# Nanobody edits against a DjlA N-terminal domain protein

The surface this nanobody covers is mostly helical, with a hydrophobic patch, several acidic side chains and a loop bearing arginine and methionine. It belongs to a co-chaperone DjlA N-terminal domain-containing protein from Alphaproteobacteria. All structures and binding effects here come from computation, not from experiment.

Target sequence: MTRRLAARVKSIWANRERTPMISHHAALIYVMVMVSAADRNMTDAELRMIGEIVSFLPVFRDYDPGLLTRTTASCAEMLDADDGLDRALEAIKAALPPRLRETAYALACDVAAADREPHPEVRRLLELFRHRLDIDRLVAAAIERGAIARFALGPVHA

Starting nanobody: QVQLQESGGGLVQAGGSLRLSCAASGRAFELFTIGWFRQAPGKEREFVATIGRSEGNTYYTDSVKGRFTISRDNAKNTVYLQMNSLKPDDTAVYYCAALSILEGLSDDEEKYYYWGQGTQVTVSS

The two are predicted to dock like this:
């Protein structure tokens, strides 16, 4: 192709490849805030847990927690675009090496389990994450069960 | 739980203006699409306007287009409905509501599941 034609072809392909590149930190945060937002009965417990996870887990060691508000706004911006849910799911997948895809699913399940009776839309979103992140059904079930177990109430509170 | 509170309603003469506010409590407000609905006495609730997660992503019912402007300020967790050139037919209780993150913009009230208490707007002739 001539240089001008090659530039036009690259521009066309660049538009098709315009799913924004995001960091693996942003991808993990996107998953958590999307689950929190999908729950009609969204609680302060879910929101606090996202902040705590970002401050606590080794995968966020090099992430500035002060960016959480900006990262959440970036998620909203992506979701608001044409085909925003699909674009967000593709950006998340592209940002996560296979090992961290199970981590993303685990964090999604933890946020969902923090409110013990999540809305059916949350279950639908978890199924989308499992499918789009290529997580084996048996592995996903084990992760879900682990999250439920971690968020069990003690006998005094039950 | 997201809680929504409307304010700014009142009595205004035809041709006047009024700005409604919908203040939200809770985090991740920027992830919600917000809509305004209204219900006149003896009528069913009807869609007025909705705003997506960004200010430019808006949709209006035909009867208010060009007169009403919906906007949002995520720093204040607030959505505004600026109502200009008000007519007696605009008299209603106005409700703000939040849409599921899994939905695009919608005028279908059944897809909105957080609702405010409403604020009365009365336009005298």
């Amino acid at each position: 192709m001539t240089r001008r034609l090659a530039a036009r072809v690259k521009s066309i392909w660049a538009n098709r490849e315009r799913t924004p590149m995001i960091s693996h930190h942003a991808a993990l945060i996107y998953v958590m805030v999307m689950v929190s937002a999908a729950d009609r009965n969204m609680t302060d417990a879910e929101l606090r847990m996202i902040g705590e996870i970002v401050s606590f887990l080794p995968v966020f060691r090099d992430y500035d927690p002060g960016l959480l508000t900006r990262t959440t706004a970036s998620c909203a911006e992506m979701l608001d675009a044409d085909d925003g849910l699909d674009r967000a799911l593709e950006a998340i997948k592209a940002a996560l090496p296979p090992r961290l895809r199970e981590t993303a699913y685990a964090l999604a399940c933890d946020v969902a389990a923090a409110d013990r009776e999540p809305h059916p839309e949350v279950r639908r979103l978890l199924e989308l994450f499992r499918h789009r992140l290529d997580i084996d059904r048996l592995v996903a079930a084990a992760i879900e069960r682990g999250a439920i177990a971690r968020f069990a109430l003690g006998p005094v509170h039950a | 739980q997201v809680q929504l509170q409307e304010s700014g309603g009142g009595l205004v003469q035809a041709g006047g203006s009024l700005r409604l506010s919908c203040a939200a409590s809770g985090r991740a407000f920027e992830l919600f699409t917000i809509g305004w609905f209204r219900q006149a006495p003896g009528k069913e609730r009807e869609f007025v306007a909705t705003i997506g997660r960004s200010e430019g992503n808006t949709y209006y019912t035909d009867s208010v287009k060009g007169r009403f402007t919906i906007s949002r300020d995520n720093a204040k967790n607030t959505v505004y409905l600026q109502m200009n050139s008000l007519k007696p037919d605009d008299t209603a209780v106005y409700y703000c509501a939040a849409l599921s993150i899994l939905e695009g913009l919608s005028d279908d009230e059944e897809k909105y599941y957080y609702w405010g208490q409403g604020t009365q707007v009365t336009v005298s002739s």

Residues are numbered sequentially along each chain, not by an antibody scheme. At the start, the binder's CDR1 and CDR3 loops share the hydrophobic patch, which includes target V33, A37, A76 and L79. CDR2 gathers around target D80, and the end of CDR3 lies along the target's D39–M42 loop. Each variant is made from the running best, initially the starting nanobody, and compared with it.

## 1. L31F

L31F, in CDR1, is predicted to boost binding. The leucine rests against target V33, T72 and A76. Phenylalanine keeps these and also reaches target A37, M42, C75 and L79, so the larger ring probably fills the hydrophobic patch more completely. Nearby, binder S100 gains a hydrogen bond to the target A37 backbone, while binder R53 loses its salt bridge with target D80. The edit is carried forward.

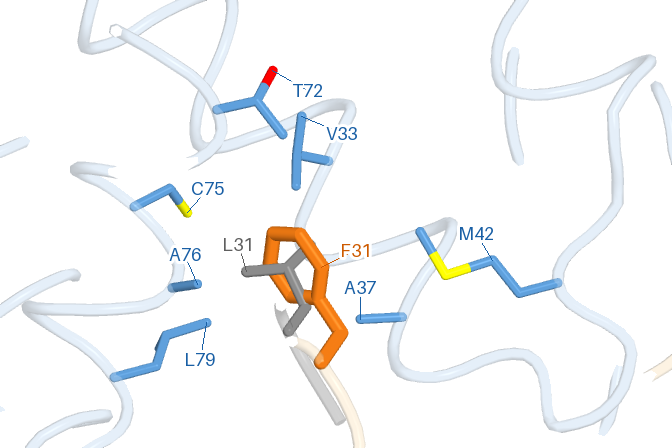
L31F with the old side chain in gray, the new one in orange, and target residues, including V33, A37, C75 and L79, in blue. The close-ups each come from a single predicted structure, whose polar contacts are dashed; the text counts only contacts that most of the models share.

## 2. R27Y/I101A

R27Y/I101A is far inferior by the score and is dropped. In the running best, R27 of CDR1 forms a salt bridge with target D44 and touches L47, while I101 of CDR3 lies against target L79 and D80. The variant cannot be placed reliably on the target. Tyrosine removes a charge and alanine removes hydrophobic bulk, and either loss could be responsible.

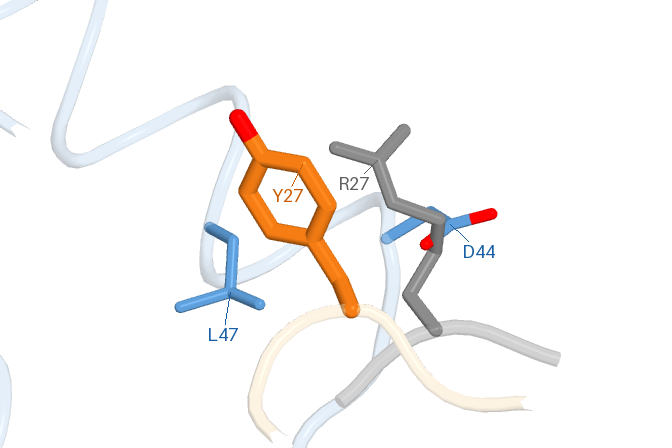
R27Y beside target D44 and L47.

## 3. Y114R

Y114R, at the end of CDR3, is predicted to diminish binding sharply. The tyrosine hydrogen-bonds to the backbone of target R40, whereas arginine yields no dependable model of the complex. Losing the ring and bringing a positive charge near target R40 are both plausible causes. Y114 stays.

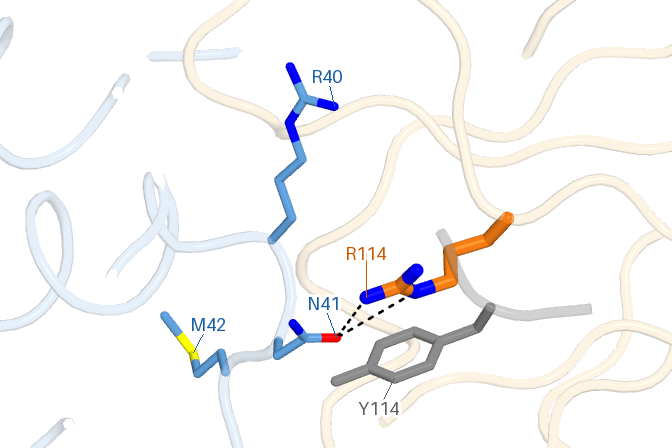
Y114R with target R40, N41 and M42.

## 4. Y113M

The neighboring edit, Y113M, is inferior by the score and is set aside. Both side chains lean on target R40, and the only contact lost is elsewhere, between binder R27 and target L47. The contacts explain little here, though a flat ring may support the arginine better than a flexible methionine does.

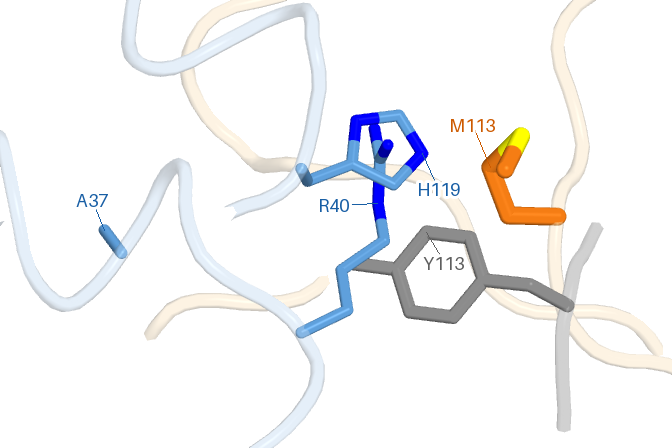
Y113M near target A37, R40 and H119.

## 5. R53Y

With R53Y in CDR2, the variant is superior by the score and becomes the running best. Like arginine, tyrosine lies across target A76, E77 and D80, and its backbone still hydrogen-bonds to D80. Binder I101 gains contact with target A76. The arginine had already lost its salt bridge, so a more rigid ring may cover this stretch of helix at little electrostatic cost.

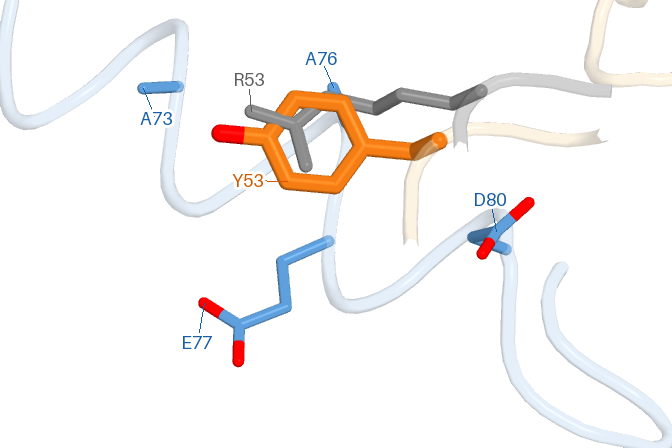
R53Y alongside target A73, A76, E77 and D80.

## 6. A28L/E103G/Y113W

Together, A28L/E103G/Y113W are predicted to boost binding, and all three are kept. In CDR1, A28 touches target M42, whereas the longer leucine reaches target L47. In CDR3, glycine makes no lasting contact but removes the negative charge that E103 holds near target E121. Tryptophan extends the contact of position 113 from target R40 to A38 and D39. Each change is chemically reasonable, but this variant cannot separate their contributions.

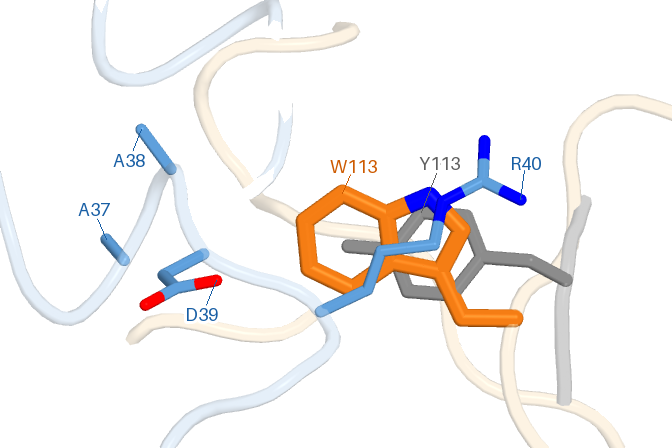
Y113W with target A37, A38, D39 and R40.

## 7. W113Y

The reversal W113Y is predicted to diminish binding. Tyrosine retains target R40 but gives up A38 and D39, and a contact regained between binder F32 and target M42 does not compensate. This isolates tryptophan as a useful part of the previous triple edit, probably because its broader ring covers more of the target where helix turns into loop. W113 remains.

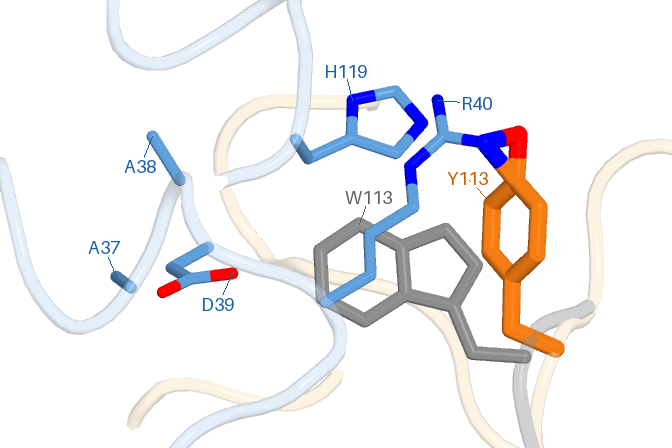
W113Y near target A38, D39, R40 and H119.

## 8. F31L/G52H/Y114L

By the score, F31L/G52H/Y114L is far inferior, and it is discarded. No trustworthy arrangement of the complex emerges. The edits shrink F31 in the hydrophobic patch, add bulk where G52 of CDR2 grazes target D80, and replace the tyrosine that bonds to the target R40 backbone. Variant 1 already favors phenylalanine over leucine at position 31, but the other edits may share the blame.

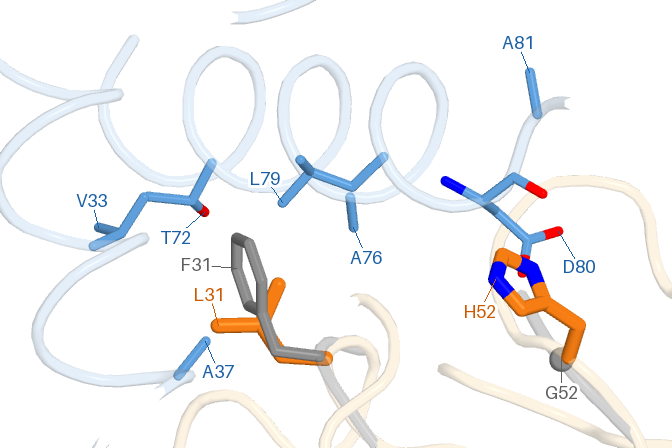
F31L and G52H laid onto the earlier design's pose, with target V33, A76, L79 and D80.

## 9. F31W

F31W is predicted to diminish binding greatly. Tryptophan still meets target V33, A37, C75, A76 and L79 but loses T72, and binder E30 and I101 both come away from target A76. Since leucine also trails phenylalanine, the site seems to have a preferred size: leucine underfills it, while tryptophan may push neighboring residues out of place. F31 is retained.

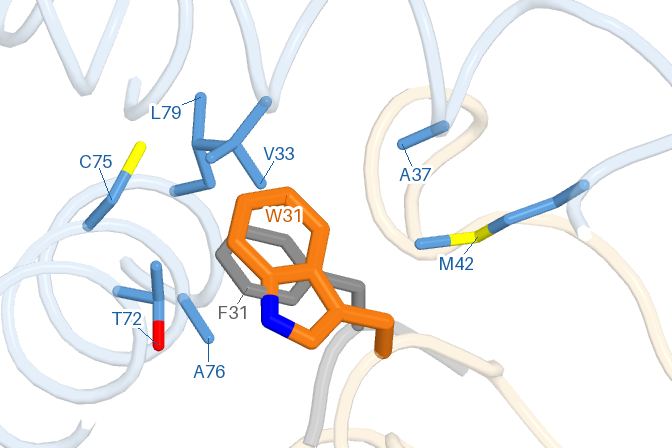
F31W among target V33, A37, T72, C75, A76 and L79.

## 10. N57Q/S100K/L102I

The variant N57Q/S100K/L102I is far inferior by the score. In the running best, N57 of CDR2 hydrogen-bonds to target D80. In CDR3, S100 bonds to the target A37 backbone and L102 nestles against target A37, A38 and L79. The new contacts are too uncertain to read. Longer side chains could spoil the hydrogen bonds, and isoleucine's branching could disturb the packing. None of the edits is kept.

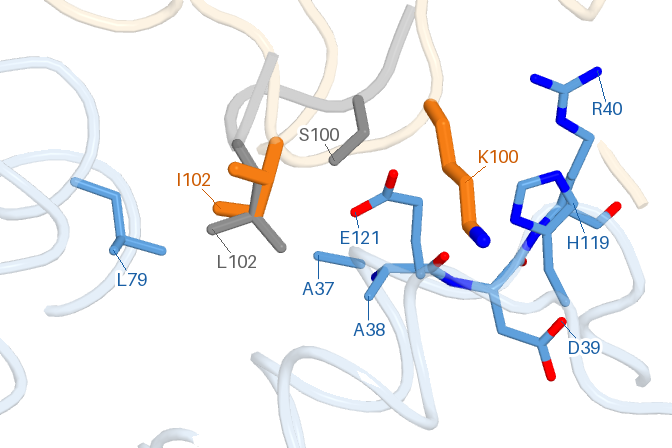
L102I and S100K overlaid on the earlier design's pose, with target A37, A38, R40 and L79.

## 11. N57G/L102I

N57G/L102I is predicted to diminish binding severely and is rejected. Again the binder has no convincing placement. Glycine removes the amide that can bond to target D80, and isoleucine branches closer to the backbone than the leucine facing target A37, A38 and L79. This variant and the previous one both carry L102I and both replace N57, so neither position can be singled out.

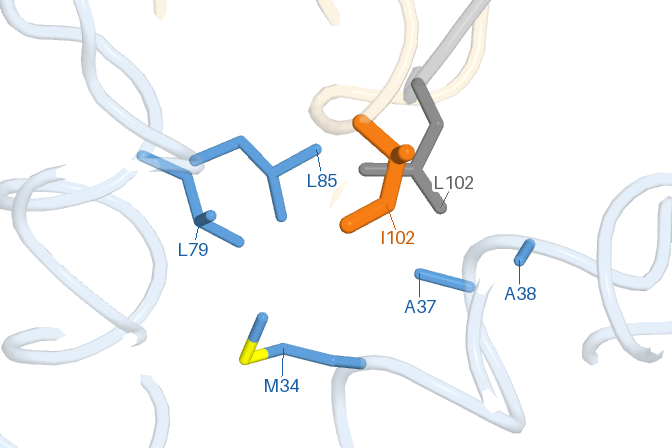
L102I with target M34, A37, A38, L79 and L85.

## 12. F31W/L102P

F31W/L102P comes out far inferior by the score, leaving the running best unchanged. Both original side chains touch target A37 and L79, and the variant gives no reliable complex. Proline could cost packing and bend CDR3, but F31W alone is already very damaging, so the effect of proline is unknown.

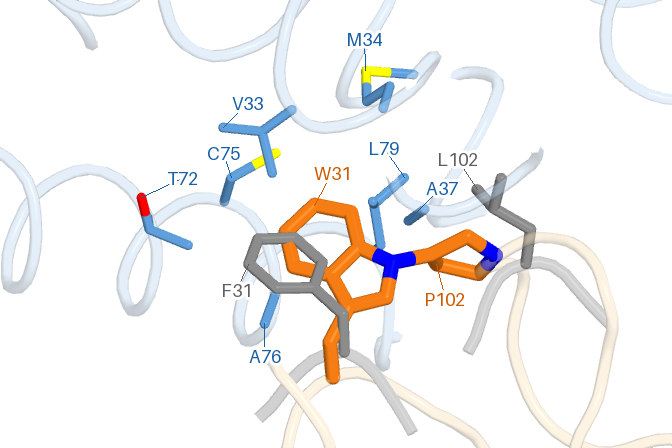
F31W and L102P with target V33, M34, A37, A76 and L79.

## 13. G52Y

On its own, G52Y is predicted to diminish binding steeply. Glycine only brushes target D80, and with tyrosine the binder's position becomes uncertain. There is probably no room for a ring here, so it may displace the CDR2 residues that bond to target D80. The histidine in variant 8 fits that reading, though it came with other edits. G52 stays.

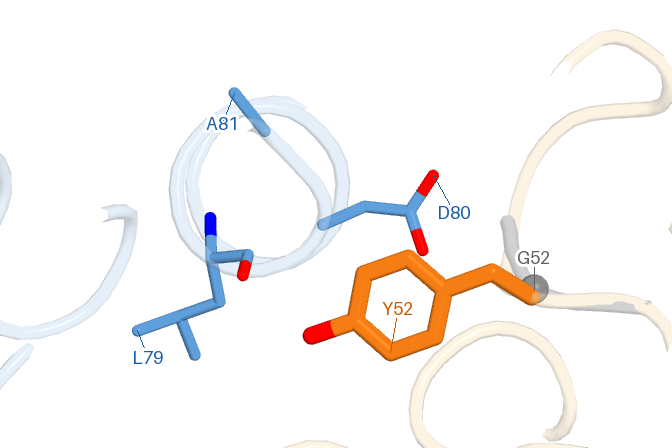
G52Y placed on the earlier design's pose, beside target L79, D80 and A81.

## 14. T33V/K111E

T33V/K111E is superior by the score and becomes the running best. In CDR3, K111 has no stable partner on the target, whereas glutamate forms a salt bridge with target R3. Position 33 in CDR1 makes no persistent contact as either residue. Binder F32 regains target M42, and binder I101 loses target A76. The new charge pair is the most visible explanation, but an indirect contribution from valine cannot be excluded.

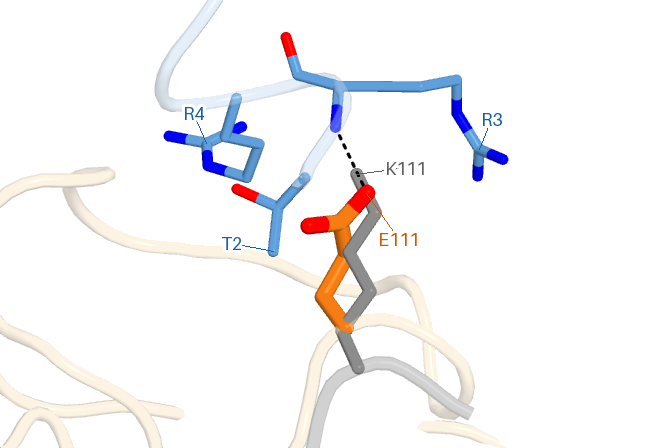
K111E near target T2, R3 and R4.

## 15. F31I/I101E/L102Y

F31I/I101E/L102Y is predicted to diminish binding by a wide margin and is not adopted. All three original residues converge on target L79, with binder I101 also touching target D80. No credible bound structure results. Losing the ring at 31, placing an acid beside target D80 and enlarging 102 could each disrupt this hydrophobic cluster.

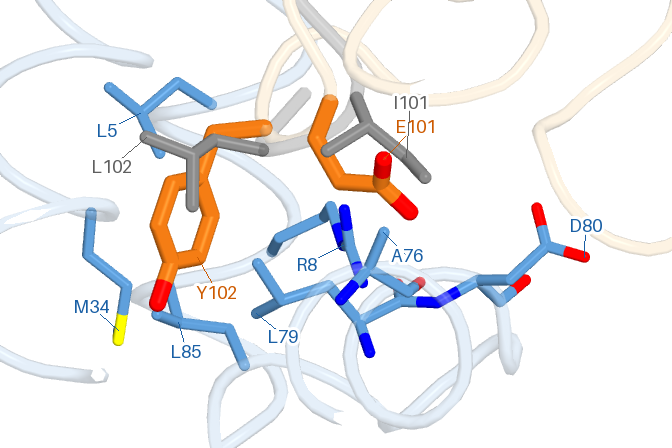
L102Y and I101E superimposed on the earlier design's pose, with target M34, L79, D80 and L85.

## 16. Y114W

Y114W leaves predicted binding about unchanged. Tyrosine's hydrogen bond to the target R40 backbone gives way to tryptophan packing against the same residue, apparently an even trade. Set beside Y114R, this suggests that an aromatic ring matters more than that particular bond. The running best keeps Y114.

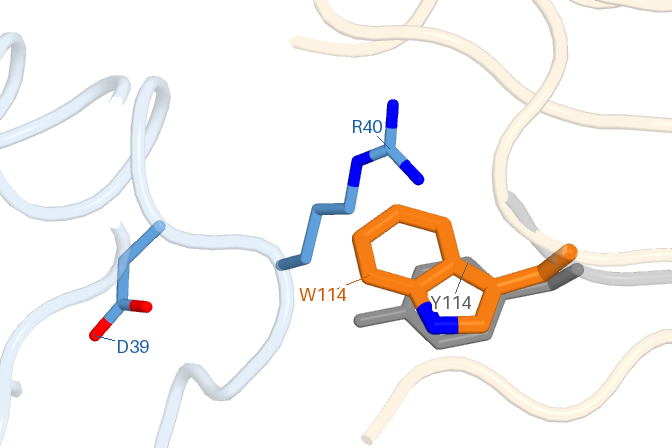
Y114W beside target D39 and R40.

## The final design

Variant 14 is the best overall. It carries A28L/L31F/T33V/R53Y/E103G/K111E/Y113W, is far superior to the start by the score, and has a confidently modelled interface.

Final sequence: QVQLQESGGGLVQAGGSLRLSCAASGRLFEFFVIGWFRQAPGKEREFVATIGYSEGNTYYTDSVKGRFTISRDNAKNTVYLQMNSLKPDDTAVYYCAALSILGGLSDDEEEYWYWGQGTQVTVSS

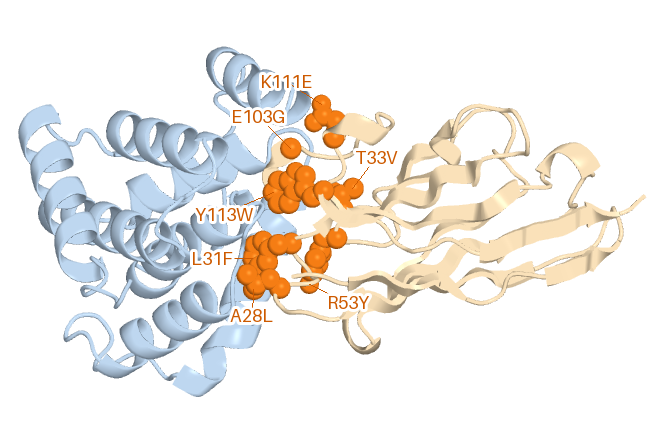
The final complex, with the target in pale blue, the binder in pale orange, and side chains that differ from the start as orange spheres.

## What this target wants from a binder

The predictions favor a closely fitted hydrophobic center, with binder F31, I101 and L102 around target L79. Phenylalanine suits position 31 better than leucine or tryptophan, while support for I101 and L102 comes from their contacts and from combined edits.

Around that center they favor aromatics: tyrosine at 53 over target A76 and E77, tryptophan at 113 along target A38–R40, and tyrosine or tryptophan at 114. The best model also keeps hydrogen bonds from binder S54 and N57 to target D80, and from binder S100 to the target A37 backbone. Leucine at 28, loss of the acid at 103 and an acid at 111 facing target R3 all accompany predicted gains, though none is tested alone.

The clearest things to avoid are an oversized ring at 31, bulk at 52, methionine in place of the ring at 113, and arginine at 114 beside target R40.